Researcher: How does a binder grip a patch made mostly of loops, where greasy side chains sit beside charged groups and exposed backbone? That is the problem posed by this thiol-disulfide isomerase or thioredoxin from Natronoarchaeaceae.

The target sequence is MTVTLKDFYADWCGPCKTQDPILEEIEEEWEDRFDLEKVNVDEQQDIANEYQVRSLPTLIVENEDGIVERFVGVTQREDIEDALESAGA

The starting nanobody is QVQLQESGGGLVQAGGSLRLSCAASGNDGVSLRDGWYRQAPGKEREFVAAIYFGGSTDYADSVKGRFTISRDNAKNTVYLQMNSLKPEDTAVYYCASSFDTYWGQGTQVTVSS

This is the structural model for those sequences.
Amino acid sequence: MTVTLKDFYADWCGPCKTQDPILEEIEEEWEDRFDLEKVNVDEQQDIANEYQVRSLPTLIVENEDGIVERFVGVTQREDIEDALESAGA
Amino acid sequence: QVQLQESGGGLVQAGGSLRLSCAASGNDGVSLRDGWYRQAPGKEREFVAAIYFGGSTDYADSVKGRFTISRDNAKNTVYLQMNSLKPEDTAVYYCASSFDTYWGQGTQVTVSS
Repeated sequence: MTVTLKDFYADWCGPCKTQDPILEEIEEEWEDRFDLEKVNVDEQQDIANEYQVRSLPTLIVENEDGIVERFVGVTQREDIEDALESAGA
Repeated sequence: QVQLQESGGGLVQAGGSLRLSCAASGNDGVSLRDGWYRQAPGKEREFVAAIYFGGSTDYADSVKGRFTISRDNAKNTVYLQMNSLKPEDTAVYYCASSFDTYWGQGTQVTVSS
């Protein structure tokens, strides 16, 4: 099962900067168990619209079957890790 | 969850000005689009103005040049400056945040001729 964590962000988004180190710690510890995809909403508006992203940061955990979990706002490590496990990572 | 509270409505004579405020509380991150809508008696709710995270704005044709939407990120508040008011601007004005995810309760604007 291929598991992707999409991080929707923008350079001007303060809370997104709070989210970044949390994602970096997970990525370092989980290594190749999932793919982290950073989506800058200023550059990739079509993707943000496709996923109905309405505020930042938004995290979406998905696998080949579709979206497993959606988080709005700064999300803590445990919640993200639980969603990654639920997605098959 | 976000709660929105409008203020600044009231009774004003035609040609006058009002400034509406929409204060947001709660935390769902940074909204990508905030807006103002209005509903006159017996009519459908209609779009008035929107402001996007990058600062770009959009207005209904009926208010262009008279209304200005703005946002103060430090106060988490969106404003609608309404100038050159006309009787047809009479309506309940609603703010919306994160596109149409959250709505305020509305504030009455009445423009007398």

Modeller: Structures and binding effects here are a model's estimates, presumably reasonable but never measured. Numbering runs sequentially along each chain, with no antibody scheme. The binder's CDR1 loop lies along target residues 53 to 56, CDR2 meets target Trp12, and CDR3 gathers around target Arg54. Each mutant is compared with the template, the best design so far.

Researcher: Binder Leu32, in CDR1, lies against target Trp12 and residues 53 to 56, with a backbone hydrogen bond to target Arg54. Binder Phe53, in CDR2, rests on the same tryptophan. Is the target predicted to be bound less tightly after p.Leu32Ile and p.Phe53Arg?

Modeller: No, more tightly, and both changes enter the template. Ile32 keeps the backbone bond and the packing except with target Trp12, which binder Arg53 still covers. Arginine can lie well against an aromatic ring, but either change could explain the gain.

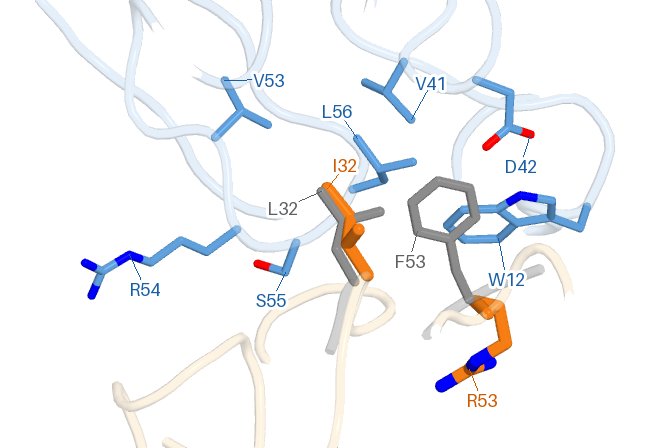
Changes p.Leu32Ile and p.Phe53Arg near target Trp12 and Arg54, with old side chains gray, new ones orange and target residues blue. Throughout, dashed lines are the polar contacts of just the one model drawn; the discussion ignores those that don't recur across predictions.

Researcher: Binder Arg53 rests on target Trp12, and Ser98 in CDR3 on target Arg54. How would p.Arg53Leu with p.Ser98Asp change the interaction?

Modeller: They are predicted to weaken it greatly. Leu53 shifts to target Leu56, and Asp98 only grazes the target. Among other losses, binder Asp100's salt bridge to target Arg54 breaks, so a nearby acid does not guarantee another charge pair.

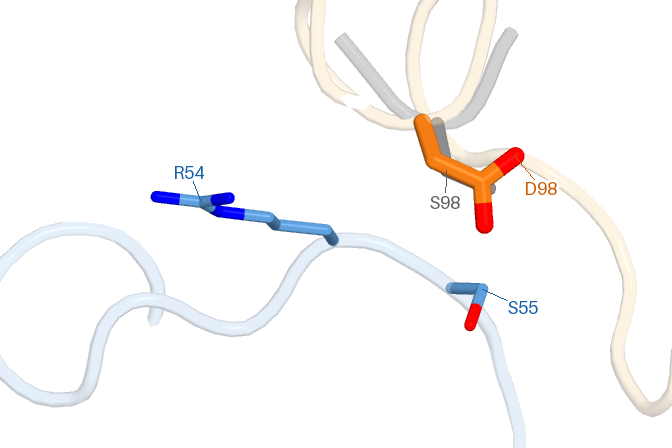
The p.Ser98Asp change beside target Arg54 and Ser55.

Researcher: Binder Ile32 lines target residues 53 to 56, and Ser98 meets target Arg54. Is the binder predicted to be worse after p.Ile32Leu and p.Ser98Thr?

Modeller: Yes, much worse. No reliable bound arrangement emerges, so contacts cannot show which change is responsible.

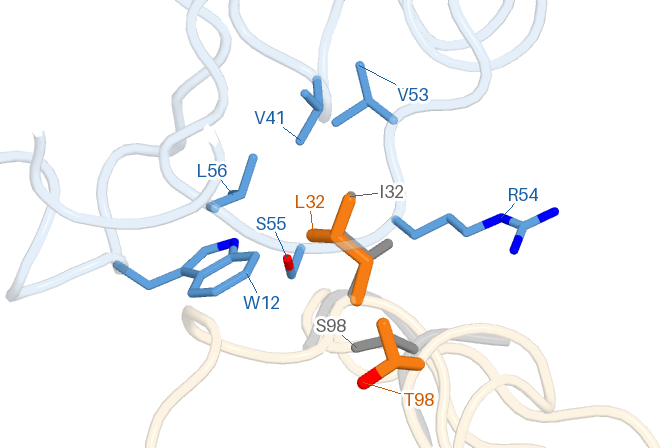
Changes p.Ile32Leu and p.Ser98Thr, with target Val53, Arg54 and Ser55.

Researcher: In CDR1, Gly29 skims target Ser55, Leu56 and Gly73. Its neighbour Val30 packs against target Trp12 and Pro15 and bonds backbone to backbone with target Leu56. Are p.Gly29Tyr and p.Val30Glu an upgrade?

Modeller: No, a steep predicted downgrade. Tyr29 leans on target Ser55 and Glu30 keeps valine's contacts, but binder Asp28 loses its hydrogen bond to that serine and Asp100 its salt bridge. A charge may be costly against those nonpolar rings, or tyrosine may displace the loop.

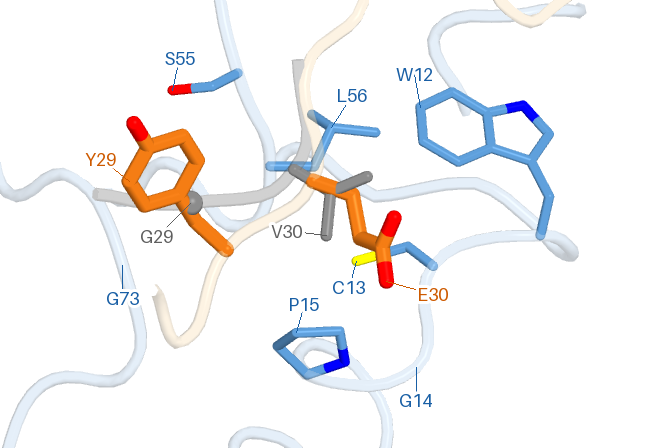
Changes p.Gly29Tyr and p.Val30Glu near target Trp12, Pro15 and Ser55.

Researcher: Binder Asp100, in CDR3, forms the salt bridge with target Arg54. Would p.Asp100Gly hurt binding?

Modeller: Yes, it is predicted to hurt badly. Gly100 makes no lasting contact with the target. Losing the charge pair is the likely cause, perhaps along with a floppier loop.

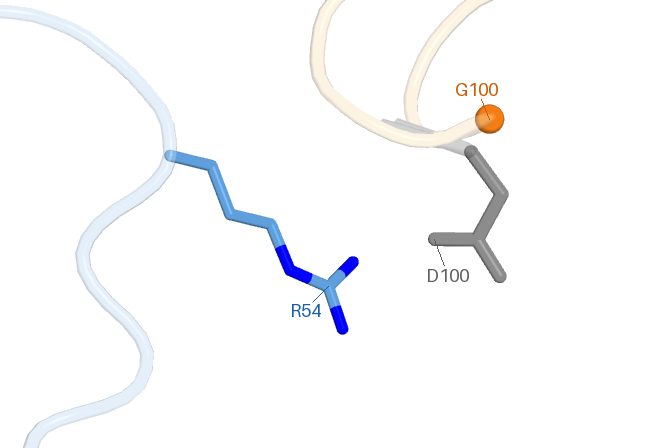
The p.Asp100Gly change opposite target Arg54.

Researcher: Binder Val30 and Ile32 make backbone bonds to target Leu56 and Arg54 respectively. Rate p.Val30Thr with p.Ile32Tyr as positive, negative or null for affinity.

Modeller: Strongly negative, by prediction, with no dependable placement of the binder. Threonine brings polarity to a greasy spot and tyrosine adds bulk, and either might be the trouble.

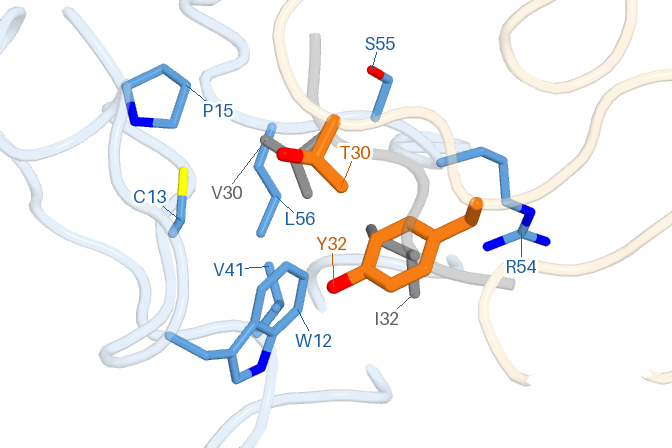
Changes p.Val30Thr and p.Ile32Tyr among target Trp12, Pro15 and Leu56.

Researcher: Between them, binder Ser31 only brushes target Trp12, Arg54 and Ser55. Is the target expected to be held less tightly after p.Ser31Ala?

Modeller: Yes, far less tightly. Ala31 brushes the same residues, so the contacts don't explain it. Serine's hydroxyl may help shape CDR1.

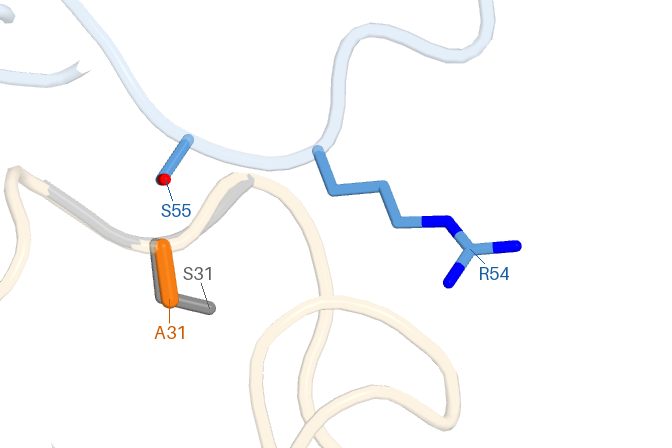
The p.Ser31Ala change near target Arg54 and Ser55.

Researcher: Binder Ser56, in CDR2, has no stable contact, while Ser98 meets target Arg54. What would p.Ser56Gly and p.Ser98Gln do to the interaction?

Modeller: They should strengthen it, and both join the template. Gly56 stays clear of the target. Gln98 packs against target Arg54 and Ser55 and hydrogen-bonds to the latter. Its longer reach plausibly helps, though the glycine could contribute through loop shape.

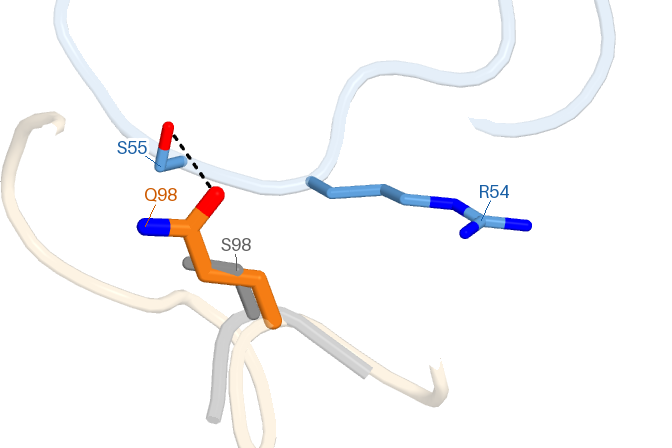
The p.Ser98Gln change beside target Arg54 and Ser55.

Researcher: In this template, binder Ile32 also reaches target Trp12 and Val41, and Asp100 still pairs with target Arg54. Do p.Ile32Leu and p.Asp100Glu make a worse binder?

Modeller: Yes, a far worse one in the prediction, with no trustworthy docked position. Both changes keep the chemistry and alter the shape, which suggests that geometry matters at one or both sites.

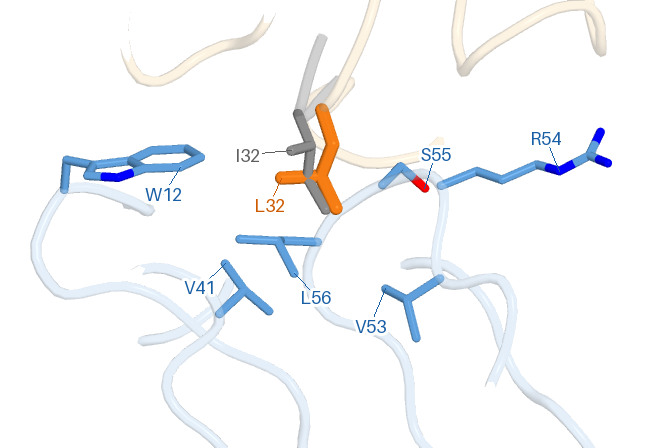
The p.Ile32Leu change among target Trp12, Val41 and Leu56.

Researcher: Starting from those same contacts, is p.Ile32Leu with p.Asp100Gly an upgrade?

Modeller: No, a large predicted downgrade, and again the binder finds no convincing placement. Gly100 alone was already damaging, so this says little about leucine.

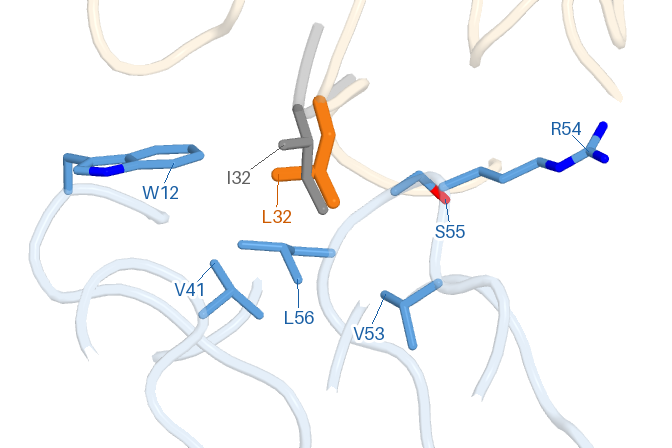
The p.Ile32Leu change near target Val53, Arg54 and Ser55.

Researcher: Binder Ser31 skims the surface, and Ile32 packs from target Trp12 and Val41 across to Leu56. Would p.Ser31Ala with p.Ile32Val hurt?

Modeller: Yes, severely, the model suggests. Val32 keeps the backbone bond but loses target Trp12, Val41 and Val53. Valine may be too short, although Ala31 alone was enough for a large drop.

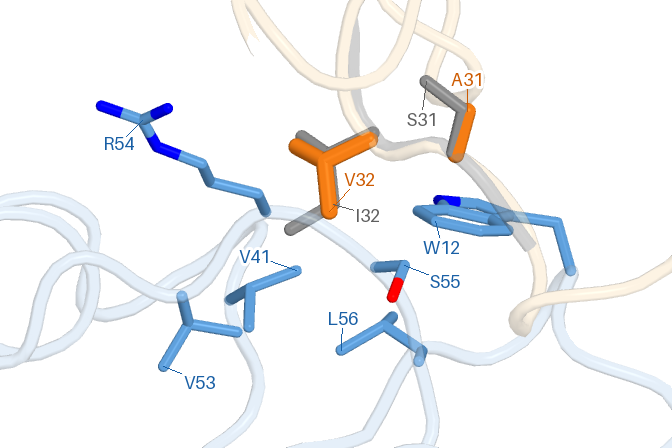
Changes p.Ser31Ala and p.Ile32Val, with target Trp12, Val41 and Val53.

Researcher: Take binder Ser31 again, with its light contacts, and Asp100, with its salt bridge. How do p.Ser31Thr and p.Asp100Thr rate for affinity?

Modeller: Heavily negative, most likely. Thr31 grazes the same residues, while Thr100 has no persistent contact. The missing charge could account for it, leaving Thr31's own effect unknown.

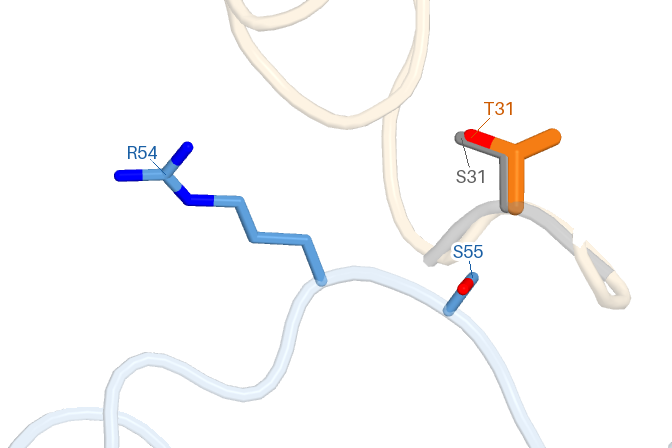
The p.Ser31Thr change near target Arg54 and Ser55.

Researcher: Binder Gln98 packs against target Arg54 and Ser55 and hydrogen-bonds to the serine. Will the modelled grip be looser after p.Gln98Ala?

Modeller: No, about equally tight, and the template keeps Gln98. Ala98 still touches target Arg54, while target Ser55 loses its contacts with binder residues 28, 32 and 98. Glutamine's hydrogen bond seems dispensable, which cautions against crediting it for the earlier gain.

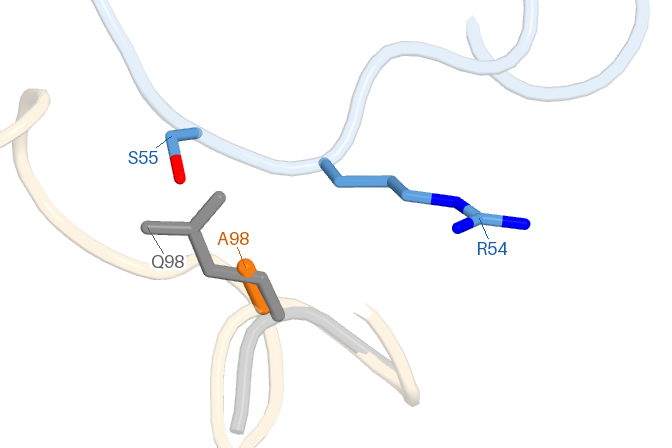
The p.Gln98Ala change beside target Arg54 and Ser55.

Researcher: Binder Ile32 reaches target Val41 among its other partners, and Gln98 bonds to target Ser55. How would p.Ile32Leu with p.Gln98Ala alter the interaction?

Modeller: They are expected to weaken it sharply. Ala98 again touches only target Arg54, and Leu32 keeps isoleucine's contacts except target Val41. Since Ala98 alone was neutral, leucine is the likely culprit. Isoleucine branches closer to the backbone, which may suit both the hollow and the loop's extended shape.

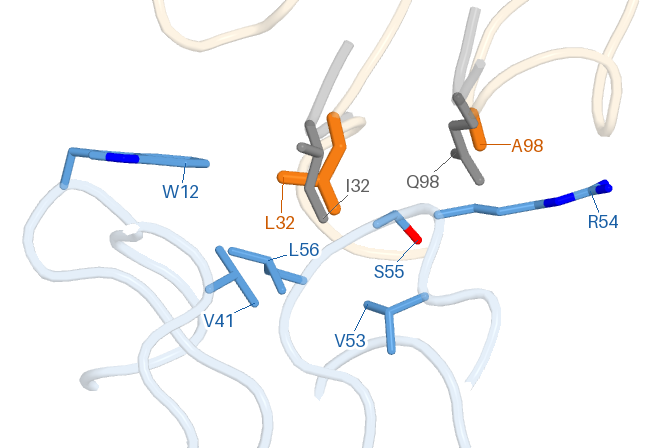
Changes p.Ile32Leu and p.Gln98Ala, with target Val41, Arg54 and Ser55.

Researcher: Binder Val30 sits against target Trp12 and Pro15, and Gly54 in CDR2 skims target Trp12 and Asp42. Is the binder worse after p.Val30Ile and p.Gly54Leu?

Modeller: Yes, predicted binding is much worse, and no credible complex forms. Both changes add bulk, so crowding at either site is possible.

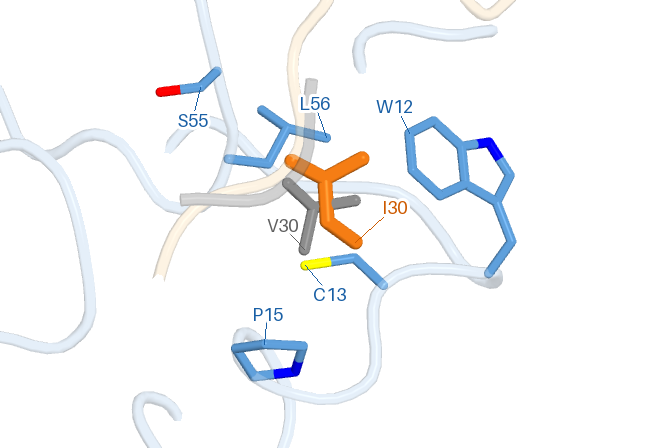
The p.Val30Ile change near target Trp12, Pro15 and Leu56.

Researcher: Binder Gly29 makes only glancing contact with target Ser55 and Leu56. Is p.Gly29Pro an upgrade?

Modeller: Yes, a predicted upgrade, and it joins the template. Pro29 packs against target Ser55 and Val72. Binder Asp28 trades its bond to that serine for one to the backbone of target Val74, and gains packing on target Pro15 and Gly73. Proline probably stiffens the loop in a useful shape while adding nonpolar surface.

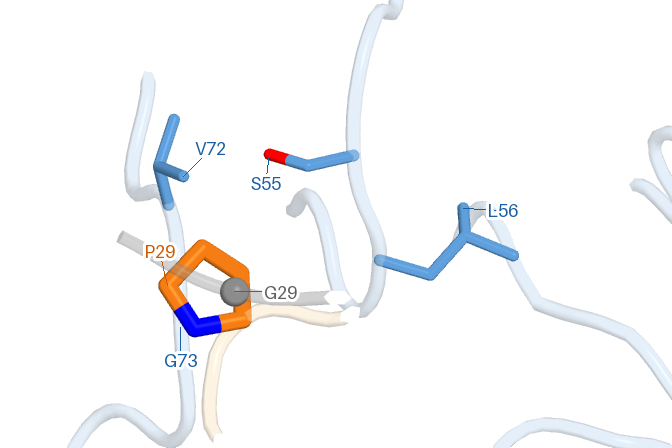
The p.Gly29Pro change near target Ser55, Val72 and Gly73.

Researcher: Binder Ile32 now packs against target Val41 and residues 53 to 56, and Gly54 still skims target Trp12 and Asp42. Would p.Ile32Phe with p.Gly54Arg hurt?

Modeller: Yes, a great deal, by prediction. Phe32 adds contact with target Trp12, and binder Arg54 forms a salt bridge to target Asp42. However, binder Gln98 and Asp100 both lose hold of target Arg54. The extra bulk may push CDR3 out of position.

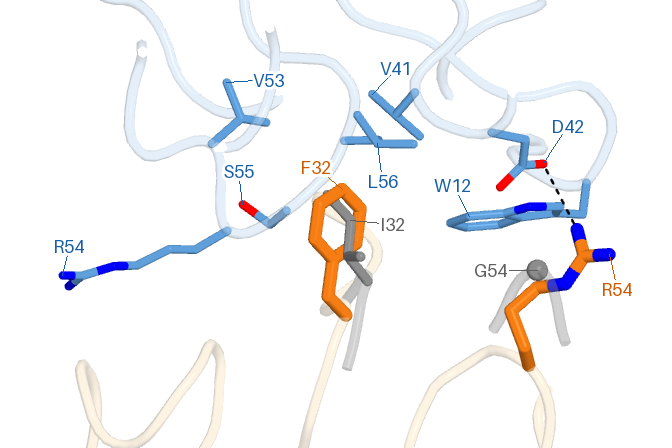
Changes p.Ile32Phe and p.Gly54Arg, with target Trp12, Asp42 and Arg54.

Researcher: Binder Arg53 rests on target Trp12. Is p.Arg53Leu alone positive, negative or null for affinity?

Modeller: Negative, most likely, though less drastically than the other losses. Leu53 still meets the tryptophan, but binder Val30 no longer does. Arginine's flat, charged tip may suit that ring better and hold it where valine can reach.

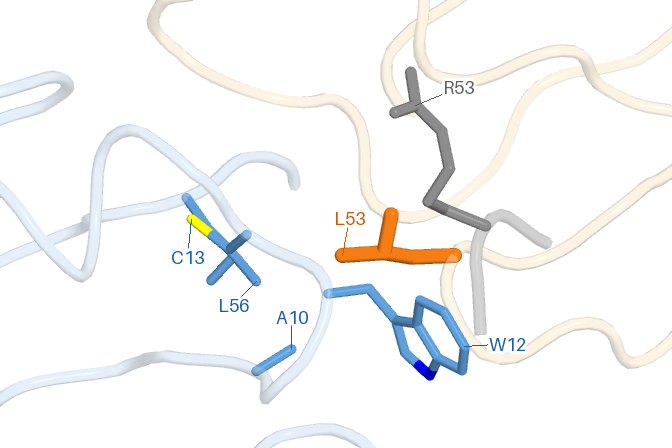
The p.Arg53Leu change near target Trp12 and Leu56.

Researcher: Binder Ser31 brushes target Trp12, Arg54 and Ser55, and Asp100 pairs with that arginine. Is the target predicted to be bound less tightly after p.Ser31Thr and p.Asp100Leu?

Modeller: Yes, far less tightly, with no reliable bound arrangement. Leucine cannot pair with a charge, which is a plausible cause, though Thr31 may share the blame.

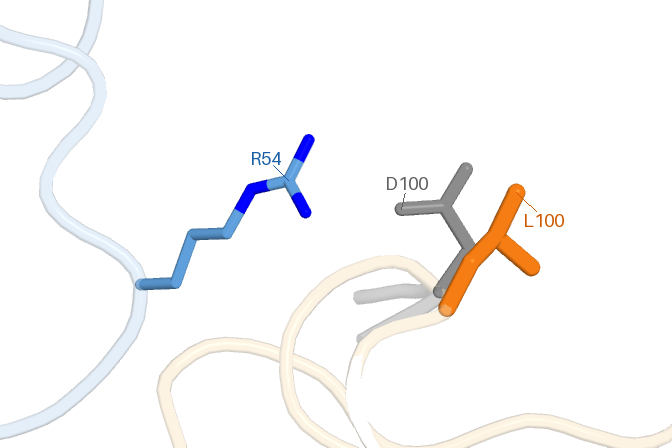
The p.Asp100Leu change opposite target Arg54, with the mutant overlaid on the template's pose.

Researcher: Which design comes out best overall?

Modeller: The one carrying p.Gly29Pro, p.Leu32Ile, p.Phe53Arg, p.Ser56Gly and p.Ser98Gln. It is predicted to bind far better than the start, and its interface is modelled with confidence.

Its sequence is QVQLQESGGGLVQAGGSLRLSCAASGNDPVSIRDGWYRQAPGKEREFVAAIYRGGGTDYADSVKGRFTISRDNAKNTVYLQMNSLKPEDTAVYYCASQFDTYWGQGTQVTVSS

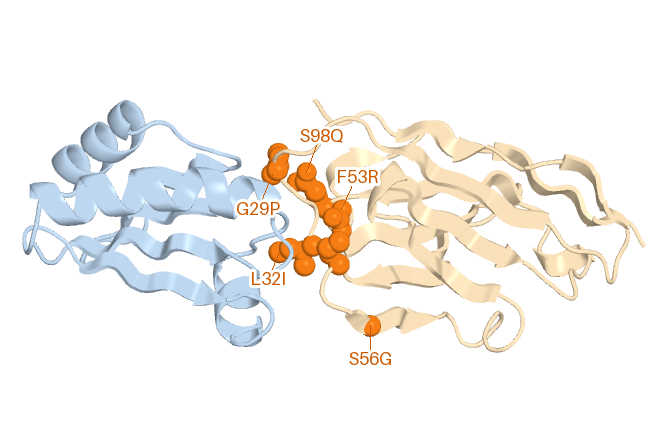
The whole final complex, with the target pale blue, the binder pale orange and side chains that differ from the start as orange spheres.

Researcher: So what does this target want from a binder?

Modeller: The predictions favor a CDR1 that pairs its backbone with target Arg54 and Leu56. In that loop they favor rigid proline at 29, compact nonpolar valine at 30, serine at 31 and isoleucine at 32, with Asp28 reaching the backbone of target Val74. Against target Trp12, arginine at binder position 53 does better than leucine. Target Arg54 is held by CDR3 residues 98 to 101, with aspartate at 100 supplying the opposite charge, while 98 accepts glutamine or alanine.

They disfavor removing that aspartate, or placing alanine at 31 or leucine at 32. Larger residues at binder positions 32 and 54, and polar ones at 30, also fare badly, though only ever alongside another change. A new contact appears to be worth little if it costs the hold on target Arg54.